A Minibinder for the Open Strands and Helical Flanks of Peptidase B

An exposed β-strand offers backbone hydrogen bonds to almost any extended chain, so a binder must rely on its side chains to select one alignment and to cover the neighbouring surface. This was the problem posed by Peptidase B from Gammaproteobacteria, where the site comprised strands, flanking helices and a polar N-terminal segment. All structures and binding outcomes described here came from computation, and none was measured.

Target sequence: MLRRQHGQRNAFKLGDIIRYRNGKTVEVMNTDAEGRLVLADGLIDASEQNPQLIIDCATLTGAAKTAVGNDYHALFSFDDALAQELLSSAAAEQEPFWRLPLAEFHRSQLPSNFAELNNVAGPAYTAGASTAAAFLSHFVKNYQQGWLHIDCSATYRKGAVEQWSAGATGLGVRTLANLLLSKAK

Starting binder sequence: SEELKIFIIIFYDDDDDDDDDVEVDFDVDADELLEVLEEIEDIIEEAADSGSGFLLLLILTLRLHPK

Predicted starting complex, target first:
């Protein structure tokens, strides 16, 4: 069943304090980092359902593209075993994923004087893909187990050029299917 | 039950003012899973190929039934 809500979302403004329906507050200090603010709503909804697995895939940061170019989808997780399962599925499907660092200290790099979190890391913390993943982890109830974050550096493309490319394309659905089937057996 | 409950959340930003929130809930047998995911990828690709750009938040709830 497919349910669609069509509409124009209000733009976030510098200095806004967002209160999510779970009570968390976020200060907006970079309006170009809006994707994580939108994704947080989805993560709250998913977490309330207590699923076995949450996977988010997003064209989220320029920092991930700087780190891996268009060559890999950037993988983040606190769950080492699950991350390794995804990488094994990616190898089996010949889709390029590469795991980047995500550690507990990244979760502390988003301080705000006016909210519980800032949508961007403080100026001393330059690992923008990792701090974006850490921002999202504040909205995942059991973030240490059963959560994968994929920062997609490439969009799905058509044409003969994509057929000959060695880089990351599409959303990695073959890898996701492989992983899920392995867990459902 | 032995089903797996999985959320897949997709955020795609192609620099446009038009946005959609889409929720999809599937009961999926293992034999159907890849086809379902490929159809979702095709829907996103069709939207991206429209040439107008879009912002999408897709929340996919999968109840995956083992064989």
């Amino acid at each position: 069943m497919l349910r669609r809500q069509h509409g124009q979302r209000n733009a976030f403004k510098l200095g806004d304090i967002i209160r999510y329906r779970n009570g968390k507050t976020v200060e907006v200090m970079n309006t170009d980092a809006e994707g994580r603010l939108v994704l947080a709503d989805g993560l709250i909804d998913a977490s309330e359902q207590n699923p076995q697995l949450i996977i988010d895939c997003a064209t989220l940061t320029g920092a991930a593209k700087t780190a891996v170019g268009n060559d890999y989808h950037a993988l983040f997780s606190f769950d080492d075993a699950l991350a390794q399962e995804l990488l094994s599925s990616a190898a089996a499907e010949q889709e390029p994923f590469w795991r980047l660092p995500l550690a507990e200290f990244h979760r502390s790099q988003l301080p705000s004087n006016f909210a519980e979190l800032n949508n961007v890391a403080g100026p001393a913390y330059t690992a923008g893909a990792s701090t974006a993943a850490a921002f999202l982890s504040h909205f995942v109830k059991n973030y240490q187990q059963g959560w994968l974050h994929i920062d997609c550096s490439a969009t799905y493309r058509k044409g003969a050029v994509e057929q000959w490319s060695a880089g990351a394309t599409g959303l990695g659905v073959r890898t996701l299917a492989n992983l899920l089937l392995s867990k459902a057996k | 039950s032995e089903e797996l409950k999985i959320f897949i959340i997709i955020f795609y930003d192609d620099d446009d003012d038009d946005d959609d929130d889409v929720e999809v809930d599937f009961d999926v047998d293992a034999d159907e899973l890849l086809e379902v995911l490929e159809e979702i990828e095709d829907i996103i690709e069709e939207a991206a190929d429209s040439g107008s750009g879009f912002l999408l938040l897709l929340i996919l709830t999968l109840r995956l039934h083992p064989k």

In the starting model, the binder's first strand paired with target residues Q52 to T59, its second ran along the target's N-terminus, and its helix lay against the target's C-terminal helix. Each new design was made from the best so far, termed the working design, and compared with it. All mutations refer to the binder.

The first design carried I10V+Y12S, and the predicted outcome was a decline in binding. I10 had rested against target L171 and Y12 against target T59. Neither smaller replacement kept a stable contact, and the binder moved, suggesting that side-chain reach mattered at one or both positions.

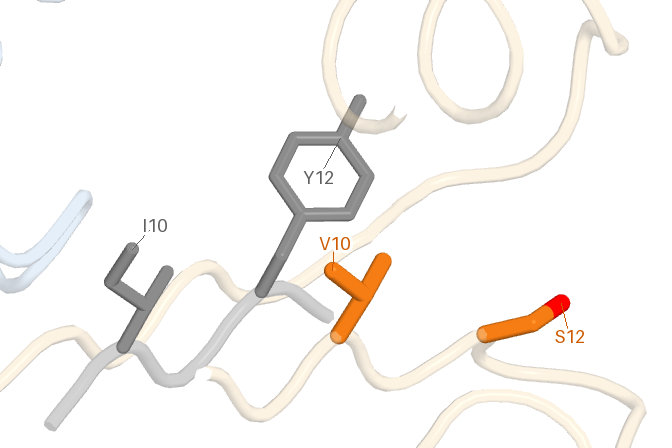
I10V+Y12S, with the old binder overlaid on the new pose, old side chains gray and new ones orange; target residues, blue elsewhere, are too distant to appear. These views use one predicted model apiece and draw its polar contacts as dashes; the text goes by what most predictions agree on, which may be fewer bonds.

K5E+L33I was also predicted to make the binder bind worse. Isoleucine preserved the contacts of L33 with target A177, L180 and L181. K5, however, had hydrogen-bonded to target Q49 and Q52 and leaned on P51, whereas glutamate held none of these as the binder repositioned.

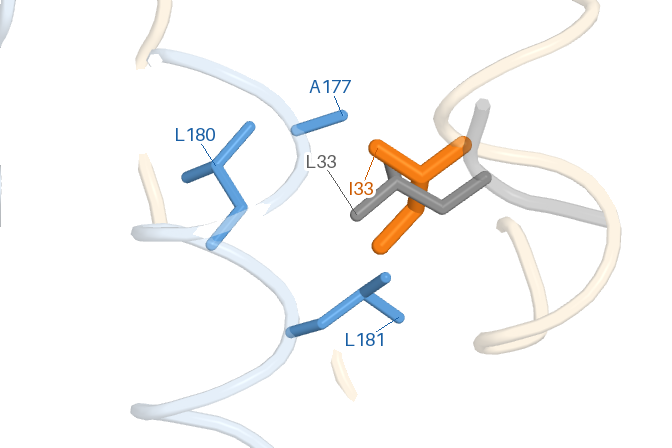
L33I beside target A177, L180 and L181.

With D21S+L33M, computed binding worsened. Serine kept the backbone pairing with target Q5 but, being uncharged, gave up the salt bridge to R9. Methionine reached the same partners as L33, although nearby binder L34 lost target R174. Either mutation could have been responsible.

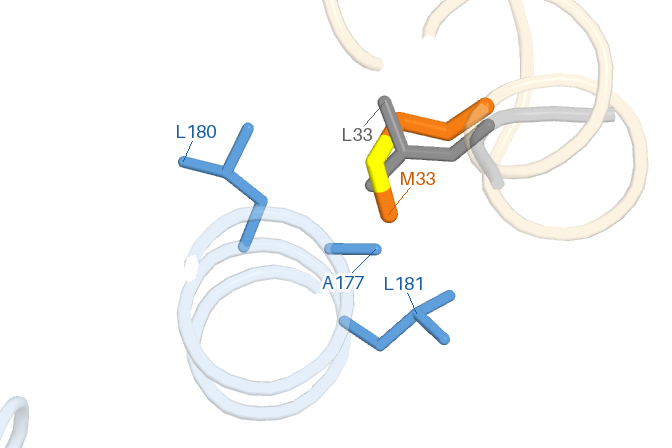
L33M beside target A177, L180 and L181.

The modelled affinity of V24I+E38K seemed lower than that of the working design. I24 met target L2 as valine had, and K38 lost only a glancing contact with target V173. These local changes explained little, although the salt bridge from binder D20 to target R4 also disappeared.

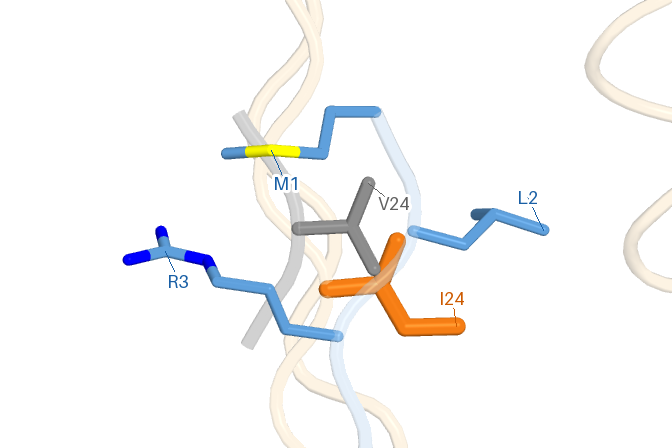
V24I alongside target M1, L2 and R3.

For K5Q+I8K, predicted binding deteriorated. I8 had only grazed target I55 and L180, while lysine reached G42 and formed a salt bridge with D45. That gain came in a displaced binder whose Q5 retained none of the K5 contacts, so the new ion pair may have come at the expense of the original strand alignment.

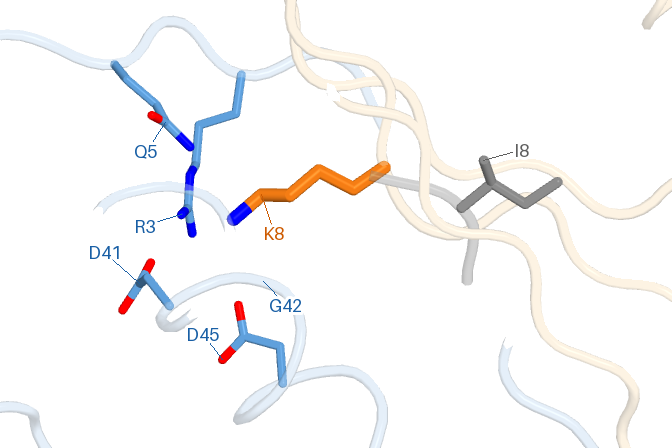
I8K near target G42 and D45, with the old binder overlaid on the new pose.

The next change, D19V+L33I, left expected binding about the same. Valine kept the backbone bond to target G7 and still touched R9, so the lost salt bridge and hydrogen bonds of this loop aspartate appeared dispensable. I33 again retained its helical partners, which pointed to K5E as the likelier cause of the earlier K5E+L33I decline.

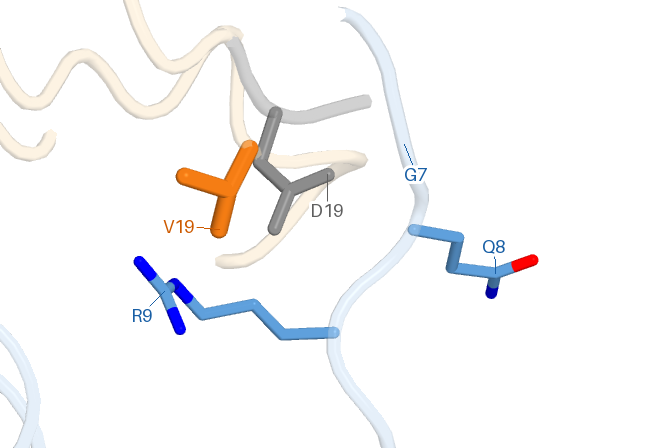
D19V beside target G7, Q8 and R9.

I6M+F11W made the binder a poorer partner in the prediction. Methionine lost the hold of I6 on target L53 and L180. F11 had fitted against target G35, V38 and A58 while pairing with C57 and T59, but tryptophan merely brushed E34 and V38 from a shifted position. The indole may have been too large for that space.

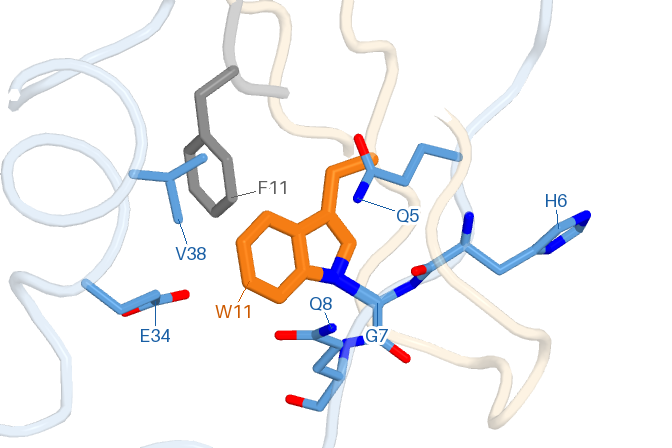
F11W near target E34 and V38, with the old binder overlaid on the new pose.

Predicted binding worsened with I9V+D13E. I9 had nestled among target L39, G42, L43 and D56 and paired with I55 and C57, while D13 had bonded to T59 despite the nearby like charge of E34. The binder moved and both replacements disengaged. Shortening a well-enclosed isoleucine was a plausible cause, though not an isolated one.

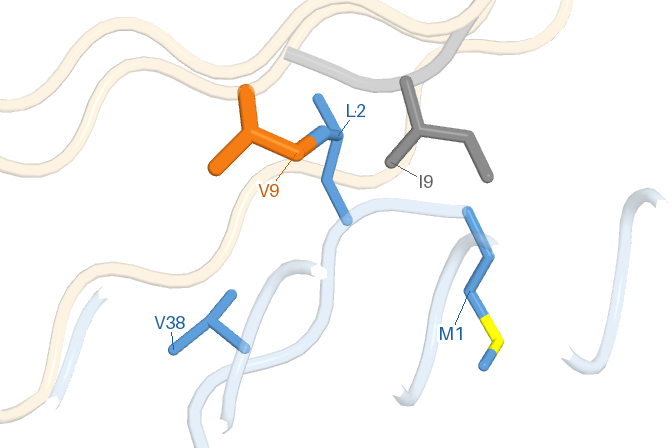
I9V with target M1, L2 and V38, the old binder overlaid on the new pose.

F11H+E23Q appeared to have lower computed affinity than the working design. Histidine hydrogen-bonded to target E34 in a changed pose, abandoning the nonpolar contacts and backbone pairing of F11. Glutamine removed a like charge near target D45 but lost the backbone bond to R3. A polar ring probably suited the phenylalanine's surroundings poorly.

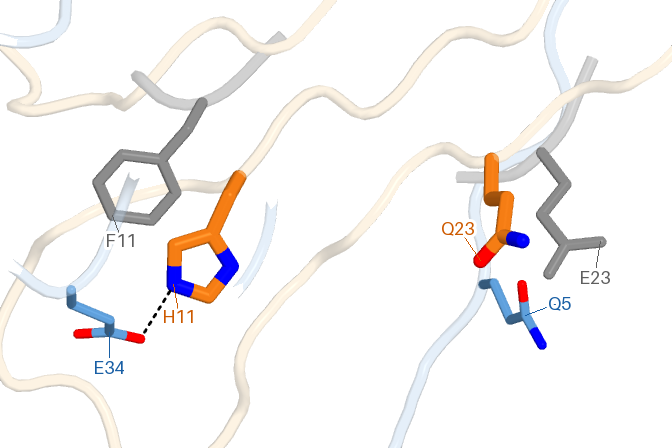
F11H+E23Q with target Q5 and E34, the old binder overlaid on the new pose.

For F7E+E45T, modelled binding deteriorated. F7 had covered target A46, Q49 and P51 and paired with L53 and I55. Glutamate, whose charge is costly to bury, kept none of this as the binder shifted. T45 added only a faint touch on target Y156, where E45 had made no lasting contact.

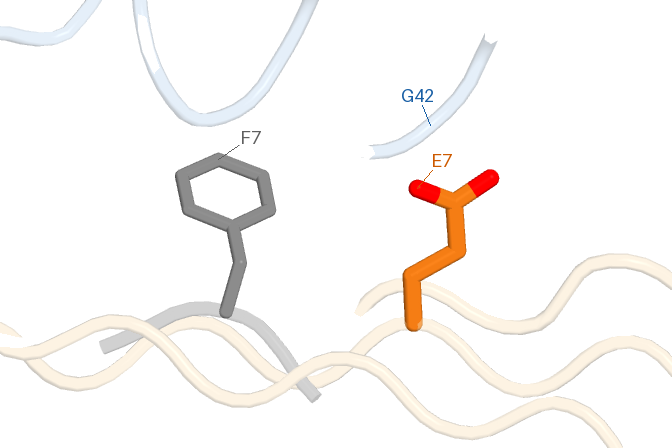
F7E near target G42, with the old binder overlaid on the new pose.

Introducing I10Y+P66V produced essentially no change in predicted binding. Tyrosine kept target L171 and added C57, while valine replaced proline against A184. Position 10 apparently had room for a ring, but the pair brought no net benefit and was not retained.

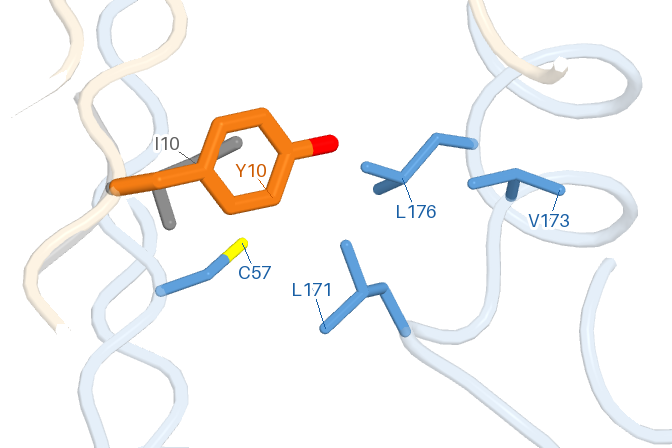
I10Y among target C57, L171, V173 and L176.

I6D+D18F was likewise predicted to bind the target little differently. Aspartate left target L53 and L180 for P51 and a backbone bond with Q52, while F18 lost a marginal contact with G7. Because D6 took over partners of binder K5, the strand seemed to have slipped. The contacts did not explain why this was tolerated.

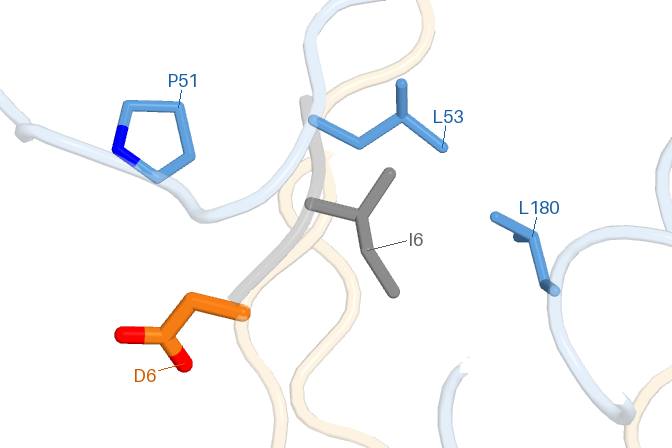
I6D near target P51, L53 and L180.

With A30P+L57V, computed binding improved. Proline, like alanine, only skimmed target L181, and valine gave up the contacts of L57 with target V38 and L39. Meanwhile binder L55 reached target V38 and binder L62 reached L180. The third strand may have settled more favorably, but neither mutation could be credited alone. Both entered the working design.

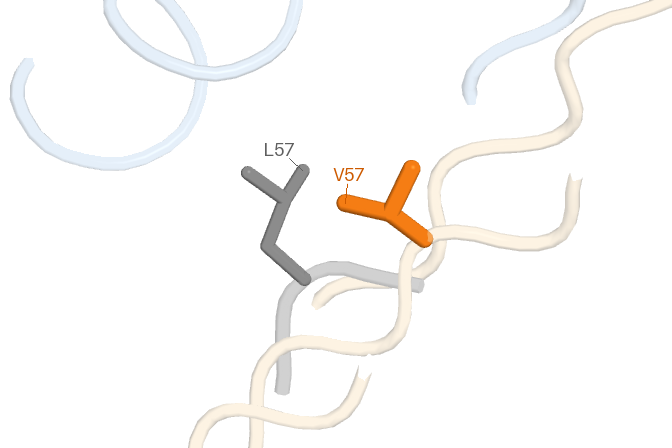
L57V, with the old binder overlaid on the new pose and no target residue near enough to draw.

Against this new working design, the predicted affinity of F7M+L33H was far lower. Methionine preserved the contacts of F7 and added target I54. Histidine, by contrast, kept only target L181, and binder L34 and L37 lost contacts along the same target helix. A polar ring in this hydrophobic seam was the likelier culprit.

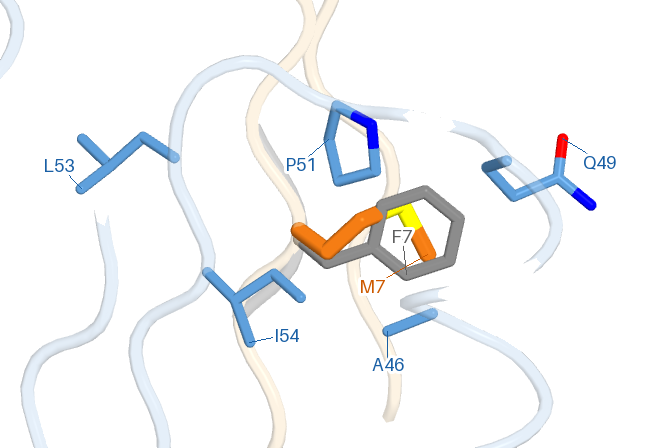
F7M among target A46, Q49, P51, L53 and I54.

For L64K+H65I, modelled binding improved. Lysine still lay against target A184. H65 had made no persistent contact, whereas isoleucine formed a backbone hydrogen bond with A184 and rested on both A184 and K185. This probably fastened the binder's tail to the target's C-terminus, although the mutations were not tested separately. Both were carried forward.

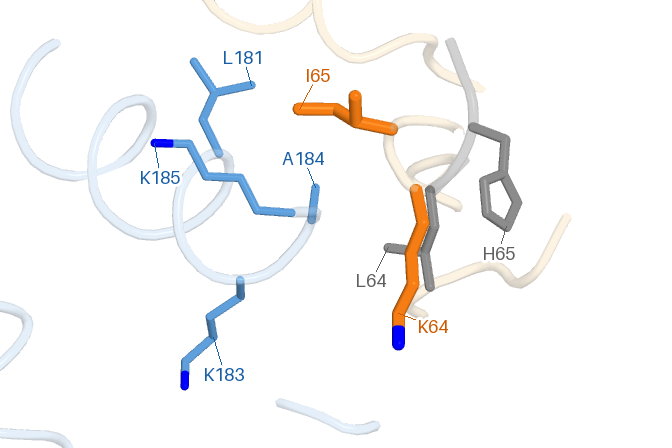
L64K+H65I beside target L181, K183, A184 and K185.

When F7W+E39D was added, the predicted outcome was a steep decline. Position 39 stayed clear of the target with either acid. Tryptophan touched target D45, A46 and Q49 but lost P51 and the backbone pairing with L53 and I55, and the binder moved. Its bulk plausibly pried the strands apart.

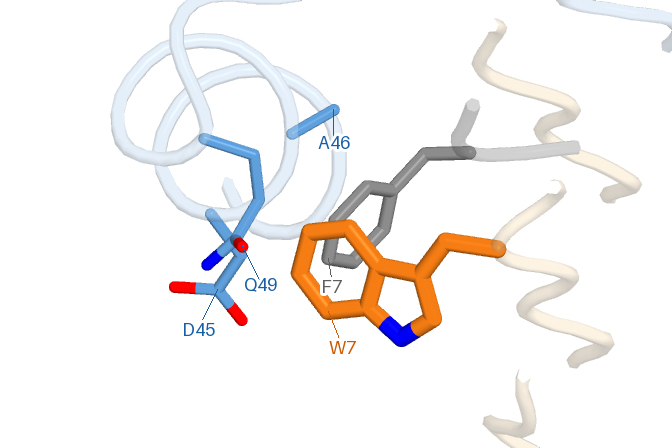
F7W near target D45, A46 and Q49, with the old binder overlaid on the new pose.

The best design overall therefore carried A30P+L57V+L64K+H65I. It was predicted to bind far better than the starting binder, with a confidently modelled interface.

Final binder sequence: SEELKIFIIIFYDDDDDDDDDVEVDFDVDPDELLEVLEEIEDIIEEAADSGSGFLLVLILTLRKIPK

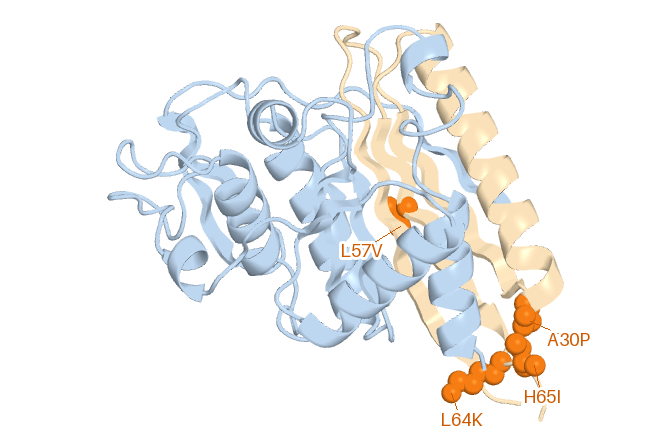
The final complex, with the target pale blue, the binder pale orange and the mutated side chains as orange spheres.

Taken together, the predictions favored a binder whose first strand stayed paired with target Q52 to T59, with lysine at position 5, phenylalanine at 7 and 11, and isoleucine at 9. Methionine preserved the contacts at 7, but designs with tryptophan at 7 or 11, glutamate at 7, histidine at 11 or valine at 9 fared worse. Against the target's C-terminal helix, the models favored aliphatic side chains at binder positions 33, 34 and 37, with leucine or isoleucine at 33 and histidine best avoided. They also favored P30 together with V57, and K64 with I65 at the target's C-terminus. The acidic second strand complemented the target's N-terminal arginines, while binder positions 10 and 19 tolerated some variation. Since every mutation was tested in a pair, these preferences remained inferences, but new polar contacts were generally a poor exchange for the central strand pairing and its nonpolar packing.